# Mutating an antibody Fv against an ArsR family regulator

The target was an ArsR family transcriptional regulator from a Phycisphaerae bacterium.

Target sequence: MTTKARAKPSLPDEVFSKIAPVLRVLGHPDRLRIVDLLLREDVTVADVAERLDLAPNAVSQHLSGMAAHSIVRRHRDGRRVYYRVVHPVAKSLLQCMYRNAPRGRRR

Starting Fv, numbered sequentially along each chain: VH: QVQLQQPGAELVKPGASVKLSCKASGYTFTNYFMNWVKQRPGQGLEWIGNVVPEDGSTNYNEKFKNKATLTVDTSSSTAYMQLSSLTSDDSAFYYCVRQNDGNLDYWGQGTLVTVSA VL: EIVMTQAAPSVPVTPGESVSISCRSSKSLRHIKGKYSLNWFLQRPGQSPQLLIYRASNRASGVPDRFSGSGSETAFTLRTSRVEAEDVGVYYCMQSLEKPRTFGSGTKLELK

In silico complex, binder last:
Amino acid sequence: MTTKARAKPSLPDEVFSKIAPVLRVLGHPDRLRIVDLLLREDVTVADVAERLDLAPNAVSQHLSGMAAHSIVRRHRDGRRVYYRVVHPVAKSLLQCMYRNAPRGRRR
Amino acid sequence: QVQLQQPGAELVKPGASVKLSCKASGYTFTNYFMNWVKQRPGQGLEWIGNVVPEDGSTNYNEKFKNKATLTVDTSSSTAYMQLSSLTSDDSAFYYCVRQNDGNLDYWGQGTLVTVSA
Amino acid sequence: EIVMTQAAPSVPVTPGESVSISCRSSKSLRHIKGKYSLNWFLQRPGQSPQLLIYRASNRASGVPDRFSGSGSETAFTLRTSRVEAEDVGVYYCMQSLEKPRTFGSGTKLELK
């Protein structure tokens, strides 16, 4: 009986076909900025637009595109409507970006 | 008249789990996030996390993500928090709190959890 | 995560006196221009917390007008004029800008 070297299991083929569109949709700097903000805070479309210096209708279009791929969902909280990140791959992607950001990025 | 009804106390043994309930009335349950807050005597208040009743989405304080599980039953307008692997550090009041436009505007009376060795 | 500091653990007061309670945050609580994600709560003896002030300066429904909130960025103050017996309890600030929401350690208002 031999001890095998640690090997990572291969992903099922369907994972690639399901996740690639999600990554493609997230492949926009403003969408990544929106997701990063949503992971930190509960914000409305207007709040996102002001915080990121984007036009409100551009923010709405980004959020709609991401919602179509189940990356975010809108939720009511009283009279406000928030979008929240619901796709685990989007959260993991942002965590990966944060871990791999260049050292010494304080300014 | 918003009400968040919680049982008054739970006595549990170390290592066990407990599931705390919070029955909401007087408002549309699915239109407001539900938060949970811990208060140990002498240690103040700690935010545990929240849940969106509409779809069960959760956000946890990292400190509690392996301790607490937040769920909802929309048919009964009830939020739940399960606490696992209980220790004496888990002995505290636990409040459910309605979120409204980001504010924690109505608090339940709290459930006192006592973990007795 | 954002650390909330209430430097005074207690403040003794005489009824009818005006009093201020301070709260500081480890980073700016600016949500958008002119709006700060800071809340104040009062926990009276034997009760759950009650929201007093939201967005730094707005009184919650049913809160007497002798309570007011002020401040900006990282420094915030709760003021109450003409302190009454029902104002006795522990006052907590909380930030709701970033997850996790975090509370100050509390300031107990005590009658002398």

All structures and outcomes here were computed rather than measured.

## 1. Heavy-chain 33, 57 and 102

The heavy chain received asparagine in place of Phe33, leucine in place of Ser57 and histidine in place of Gly102. Phe33 had packed against target His75, Asp77, Tyr82 and Arg84, Ser57 had grazed the surface, and Gly102's backbone had hydrogen-bonded to target Asp77 and Tyr82.

In silico, affinity declined sharply from the starting baseline. No reliable pose emerged to explain why.

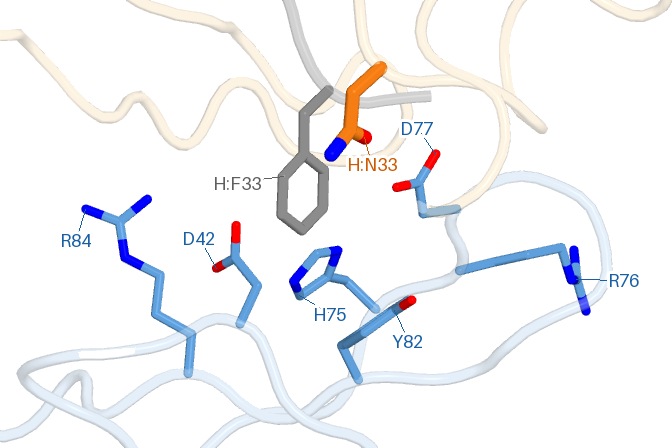
Asparagine (orange) in place of heavy-chain Phe33 (gray), with target His75, Asp77 and Tyr82 (blue). Dashes in these pictures mark polar contacts in a single prediction; the discussion ignores those that don't recur across predictions.

## 2. Heavy-chain 32 and 99, light-chain 98

Consider histidine in place of heavy-chain Tyr32, threonine in place of heavy-chain Gln99 and glutamine in place of light-chain Glu98. The originals had, respectively, touched target Gly78, hydrogen-bonded to Asp42 and Asp77, and sat near Glu41.

The mutations helped predicted binding and became the baseline. Histidine made little contact, threonine kept the Asp77 bond, and glutamine packed against Glu41, plausibly relieving repulsion between acids.

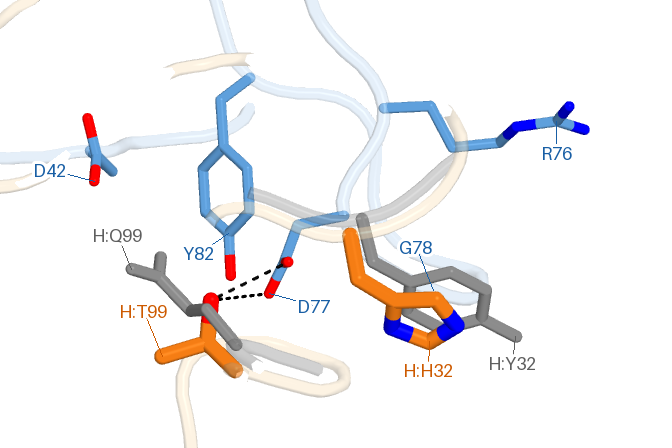
Threonine and histidine in place of heavy-chain Gln99 and Tyr32, with target Asp42, Asp77 and Gly78.

## 3. Heavy-chain 32, 99 and 100

Valine, isoleucine and serine went in place of heavy-chain His32, Thr99 and Asn100. All had bordered target Asp77, with Thr99 hydrogen-bonding to it.

Following these mutations, the Fv was expected to bind far less tightly. Isoleucine's side chain cannot hydrogen-bond, but without a dependable pose the cause stayed uncertain.

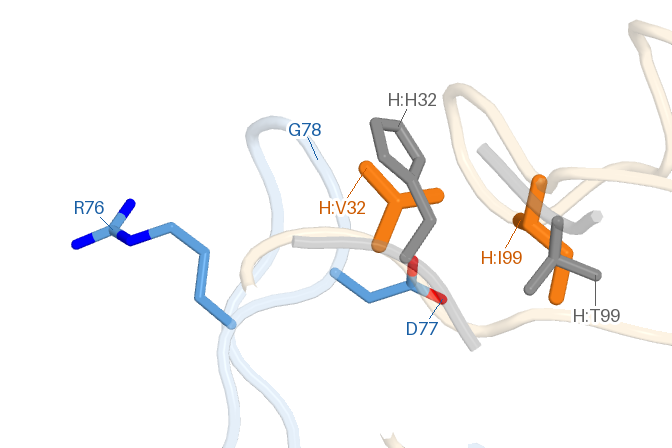
Valine and isoleucine in place of heavy-chain His32 and Thr99, with target Asp77 and Gly78.

## 4. Heavy-chain 101, light-chain 30 and 99

Arginine went in place of both heavy-chain Asp101 and light-chain Lys99, and tryptophan in place of light-chain Arg30, which lacked steady contacts. Asp101 had bonded to the target's 77–80 backbone and paired with Arg79, while Lys99 had paired with target Asp42.

Computed affinity came out far behind the baseline. Heavy-chain Arg101 lost the bonds to the target's Arg79 and Arg80 backbone and faced Arg79's positive charge, the likeliest problem. Light-chain Arg99 kept its salt bridge, and tryptophan hardly engaged.

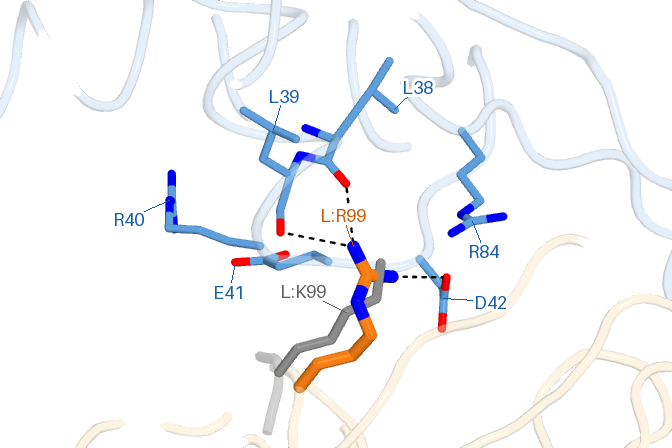
Arginine in place of light-chain Lys99, with target Leu38, Leu39 and Asp42.

## 5. Heavy-chain 31 and 101, light-chain 33

This variant had tryptophan and tyrosine in place of heavy-chain Asn31 and Asp101, which had bonded along target residues 76–80. It also had arginine in place of light-chain Lys33, a partner of target Glu50.

It was predicted to stick far worse than the baseline. Losing the aspartate again may have mattered, though no trustworthy pose was available.

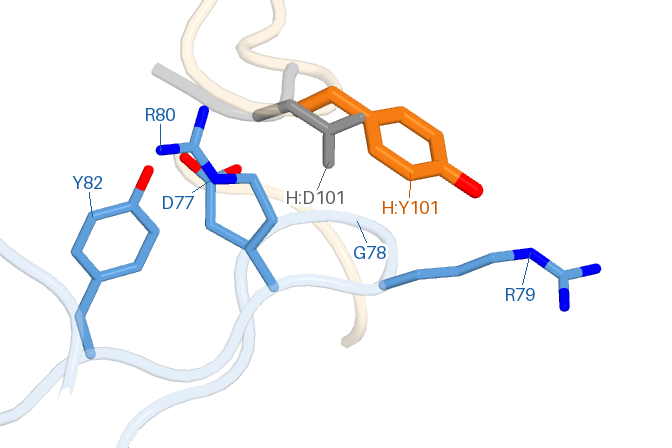
Tyrosine in place of heavy-chain Asp101, with target Arg79 and Arg80.

## 6. Heavy-chain 31 and 55

Modeled here were glycine and tyrosine in place of heavy-chain Asn31 and Asp55. Asn31 had bonded to target Arg76 and Gly78, and Asp55 to target Arg73 and His75.

The pair appeared to impair predicted binding. Glycine kept only the Gly78 backbone bond. Tyrosine offered packing where there had been a salt bridge and hydrogen bond, probably a poor trade.

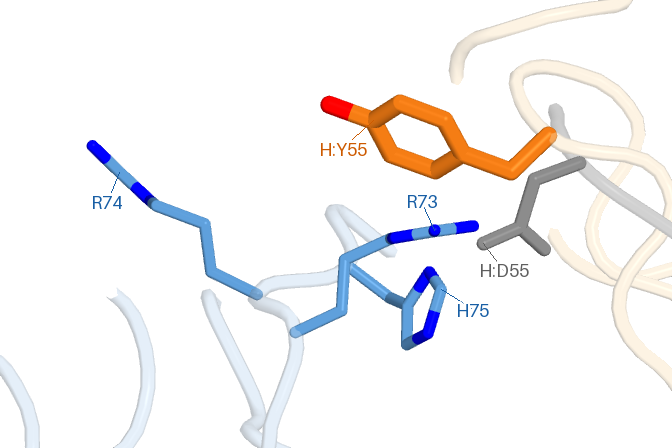
Tyrosine in place of heavy-chain Asp55, with target Arg73 and His75.

## 7. Light-chain 31 and 101

The light chain received lysine in place of His31, which had hydrogen-bonded to target Asp47, and tyrosine in place of Arg101, which had no stable partner.

In silico, affinity improved, making this the baseline. Lysine packed against target Asp47 and bonded to Asp42's backbone, while tyrosine also hydrogen-bonded to Asp42. Either could have supplied the gain.

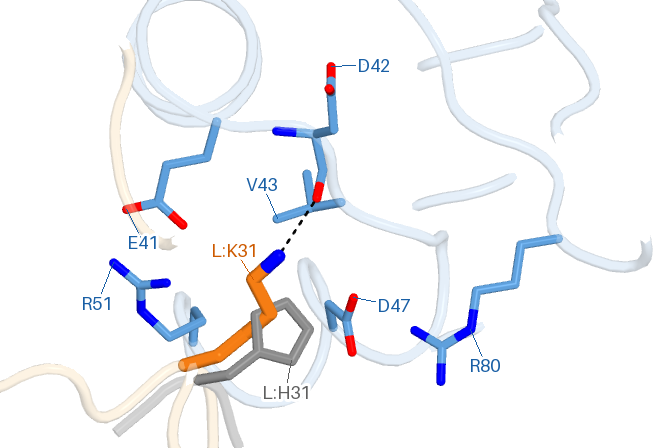
Lysine in place of light-chain His31, with target Asp42, Asp47 and Arg51.

## 8. Heavy-chain 31 and 57, light-chain 99

Now take glycine and aspartate in place of heavy-chain Asn31 and Ser57, plus arginine in place of light-chain Lys99. Asn31 had contacted target Arg76 and Gly78, Ser57 had skimmed target His75 and Arg84, and Lys99 had engaged target residues 40–42.

These helped predicted binding and were carried forward. Aspartate formed a salt bridge with Arg84, arginine added bonds to the target's Leu38 and Leu39 backbone, and glycine retained the Gly78 bond. The new polar contacts probably contributed, although none was isolated.

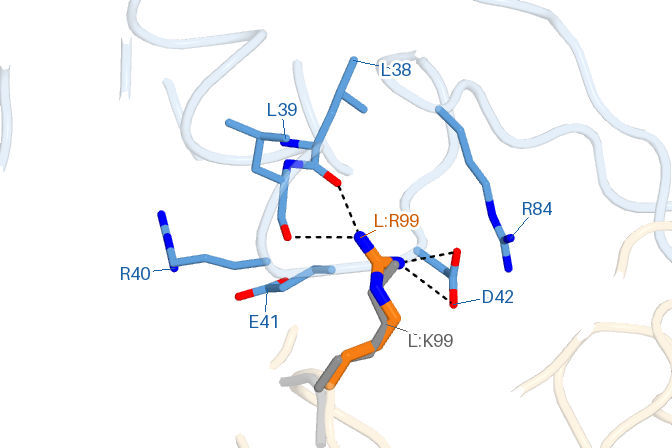
Arginine in place of light-chain Lys99, with target Leu38, Leu39 and Asp42.

## 9. Heavy-chain 57 and 100, light-chain 33

Tyrosine and arginine went in place of heavy-chain Asp57 and Asn100, and histidine in place of light-chain Lys33. The originals had, respectively, paired with target Arg84, grazed Asp77 and bonded to Glu50.

Afterward, the Fv was expected to bind less tightly. Contacts at the latter two positions changed little. Tyrosine packed more broadly, apparently without making up for the lost salt bridge and heavy-chain Asn50's lost bond to Arg84.

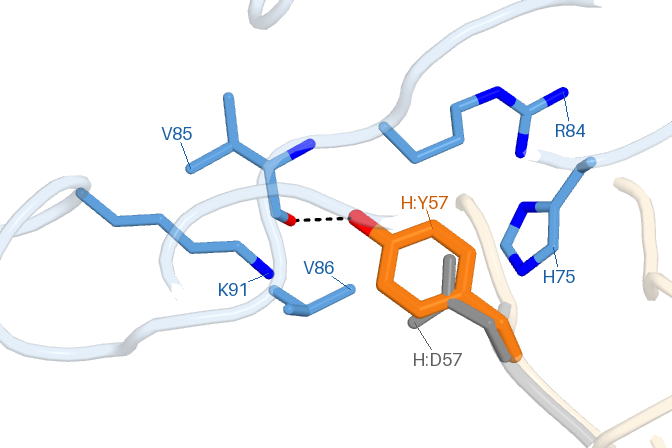
Tyrosine in place of heavy-chain Asp57, with target His75, Arg84 and Val85.

## 10. Heavy-chain 52 and 101, light-chain 101

Leucine and proline went in place of heavy-chain Val52 and Asp101, and histidine in place of light-chain Tyr101. Their target partners had been His75, residues 77–80 and Asp42, respectively.

Computed affinity came out far behind. Leucine added packing, but histidine lost Asp42. Proline, lacking both a carboxylate and a backbone NH, gave up all the aspartate's polar bonds, probably a major cost.

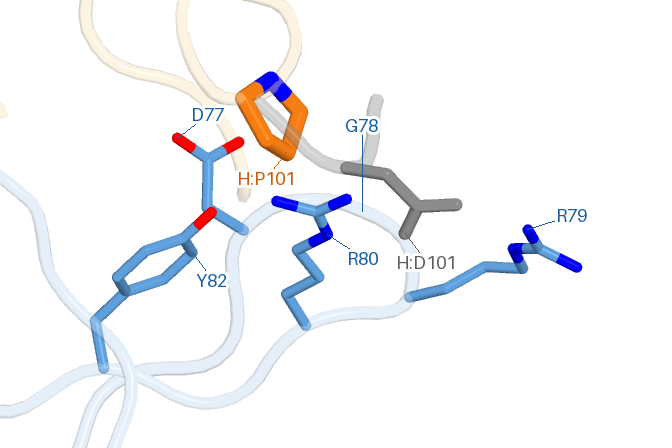
Proline in place of heavy-chain Asp101, with target Asp77, Arg79 and Arg80.

## 11. Heavy-chain 33, 59 and 102

This variant bore serine, glycine and arginine in place of heavy-chain Phe33, Asn59 and Gly102. On the target, the ring had covered His75, Asp77 and Tyr82, the asparagine had touched Arg84, and the glycine had bonded to Asp77.

It was predicted to stick worse than the baseline. Arginine gained salt bridges to target Asp42 and Asp77, but the packing lost at the other positions seemingly outweighed them.

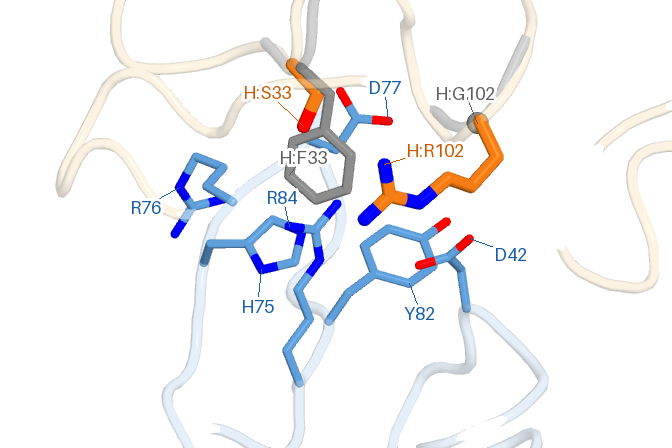
Arginine and serine in place of heavy-chain Gly102 and Phe33, with target Asp42, His75 and Asp77.

## 12. Heavy-chain 33 and 102

Modeled next were proline and aspartate in place of heavy-chain Phe33 and Gly102, whose backbones had both bonded to target Asp77.

They appeared to impair predicted binding. Proline lost that bond and most of the ring's packing, while aspartate put negative charge beside Asp77. Both were plausible liabilities.

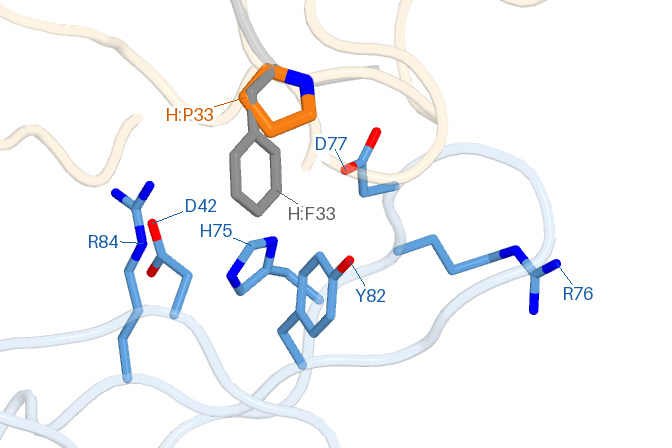
Proline in place of heavy-chain Phe33, with target His75, Asp77 and Tyr82.

## 13. Heavy-chain 54 and 55, light-chain 33

Glutamine and asparagine went in place of heavy-chain Glu54 and Asp55, and aspartate in place of light-chain Lys33. The originals had, respectively, brushed target Arg76, paired with Arg73 and bonded to Glu50.

In silico, affinity declined steeply. None of the replacements held a firm contact, and heavy-chain Asp57 swung from target Arg84 to Arg73. This suggested too few acids remained for that basic patch.

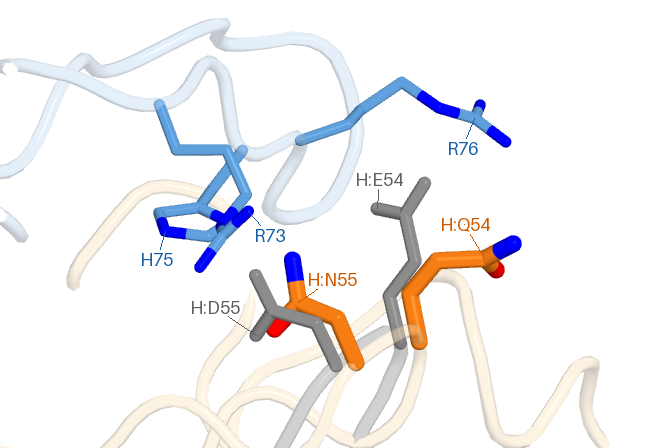
Asparagine and glutamine in place of heavy-chain Asp55 and Glu54, with target Arg73, His75 and Arg76.

## 14. Heavy-chain 58, light-chain 32

Consider glycine in place of heavy-chain Thr58, which had grazed target Arg84, and valine in place of light-chain Ile32, which had rested against target Asp47, Glu50 and Arg51.

Predicted binding hardly changed, so the baseline stayed. Both replacements kept those contacts, suggesting valine was large enough. Heavy-chain Thr99 lost its hydrogen bond without evident cost.

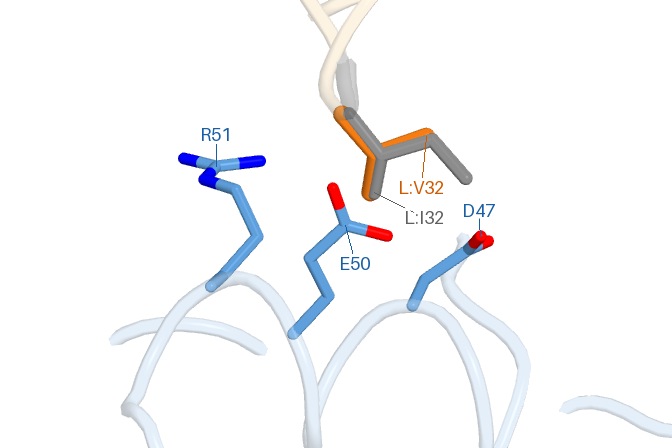
Valine in place of light-chain Ile32, with target Asp47, Glu50 and Arg51.

## 15. Heavy-chain 55, light-chain 99

Arginine went in place of heavy-chain Asp55 and tyrosine in place of light-chain Arg99. The originals had formed salt bridges with target Arg73 and Asp42, respectively.

The resulting Fv was expected to bind much less tightly. Arginine faced Arg73, a likely repulsion, and heavy-chain Asp57 again abandoned target Arg84. Tyrosine hydrogen-bonded to Asp42 but lost the salt bridge and the bonds to target Leu38 and Leu39.

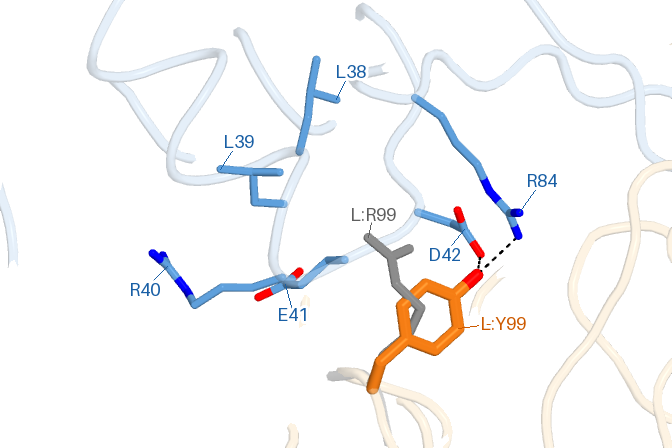
Tyrosine in place of light-chain Arg99, with target Leu38, Leu39 and Asp42.

## 16. Light-chain 31 and 101

Arginine and tryptophan went in place of light-chain Lys31 and Tyr101, both hydrogen-bond partners of target Asp42.

Computed affinity came out about even, and the baseline stayed. Both bonds disappeared, perhaps offset by arginine's new salt bridge to target Asp47.

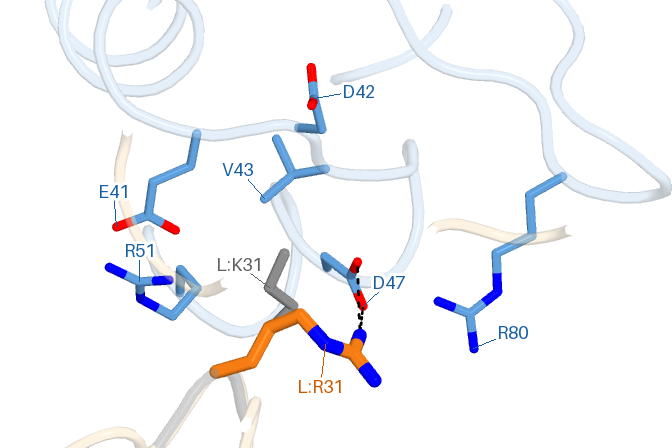
Arginine in place of light-chain Lys31, with target Asp42, Asp47 and Arg80.

## 17. Heavy-chain 33, light-chain 31

This variant bore isoleucine in place of heavy-chain Phe33, which had covered target His75, Asp77 and Tyr82, and valine in place of light-chain Lys31, which had reached target Asp42.

It was predicted to stick worse than the baseline. Isoleucine packed only against His75 and valine lost the Asp42 bond, so both side chains may have lacked reach.

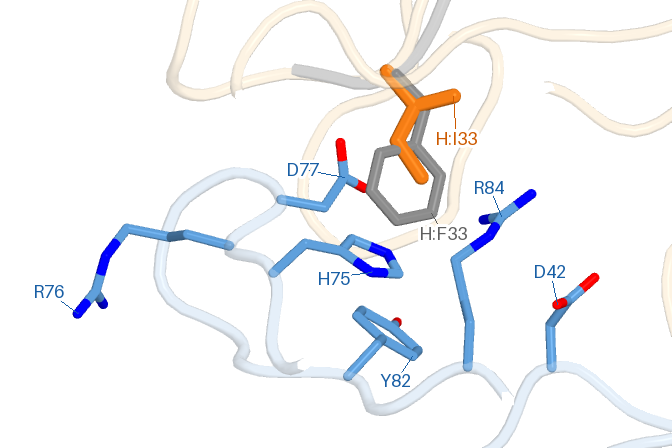
Isoleucine in place of heavy-chain Phe33, with target His75, Asp77 and Tyr82.

## 18. Heavy-chain 31, 54 and 99

Modeled here were tyrosine, alanine and histidine in place of heavy-chain Gly31, Glu54 and Thr99. The originals had, respectively, bonded to target Gly78, brushed Arg76 and bonded to Asp77.

Predicted binding appeared essentially unaffected, and the baseline stayed. Tyrosine added packing against Arg76, alanine made no steady contact, and both hydrogen bonds survived, which probably explained the tolerance.

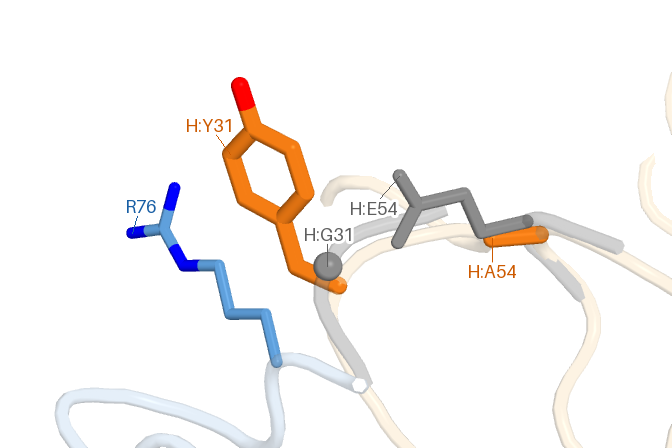
Tyrosine and alanine in place of heavy-chain Gly31 and Glu54, with target Arg76.

## The best design and what the predictions favored

Variant 8, which also carried the mutations of variants 2 and 7, was best overall, with far better predicted binding than the start.

Final Fv: VH: QVQLQQPGAELVKPGASVKLSCKASGYTFTGHFMNWVKQRPGQGLEWIGNVVPEDGDTNYNEKFKNKATLTVDTSSSTAYMQLSSLTSDDSAFYYCVRTNDGNLDYWGQGTLVTVSA VL: EIVMTQAAPSVPVTPGESVSISCRSSKSLRKIKGKYSLNWFLQRPGQSPQLLIYRASNRASGVPDRFSGSGSETAFTLRTSRVEAEDVGVYYCMQSLQRPYTFGSGTKLELK

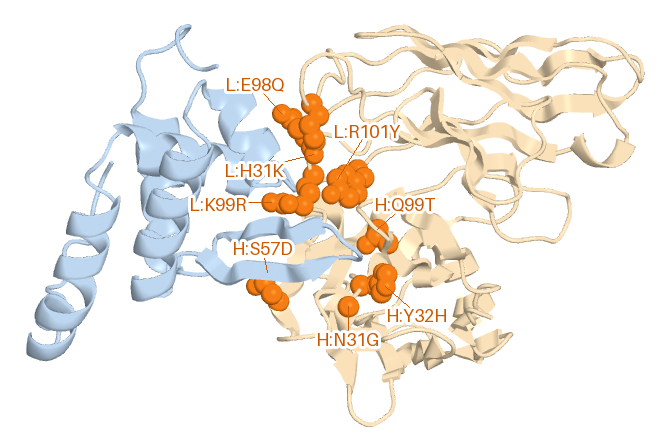
The final complex, with the target pale blue, the Fv pale orange and mutated side chains as orange spheres.

On the heavy chain, the predictions favored aspartates at 55, 57 and 101, facing target Arg73, Arg84 and Arg79, respectively. They also favored an aromatic Phe33 over target His75 and Tyr82, a small Gly102, and a polar residue at 99 beside target Asp77.

On the light chain, they favored a neutral Gln98 beside target Glu41, Arg99 against target Asp42, and a long basic side chain at 31 together with tyrosine or tryptophan at 101. Heavy-chain 31, 54 and 58 and light-chain 32 tolerated some change.

Because mutations always came in groups, these preferences remained inferences. The predictions argued against removing or reversing the heavy-chain aspartates' charges, shrinking heavy-chain Phe33, and putting proline where the backbone bonded to the target.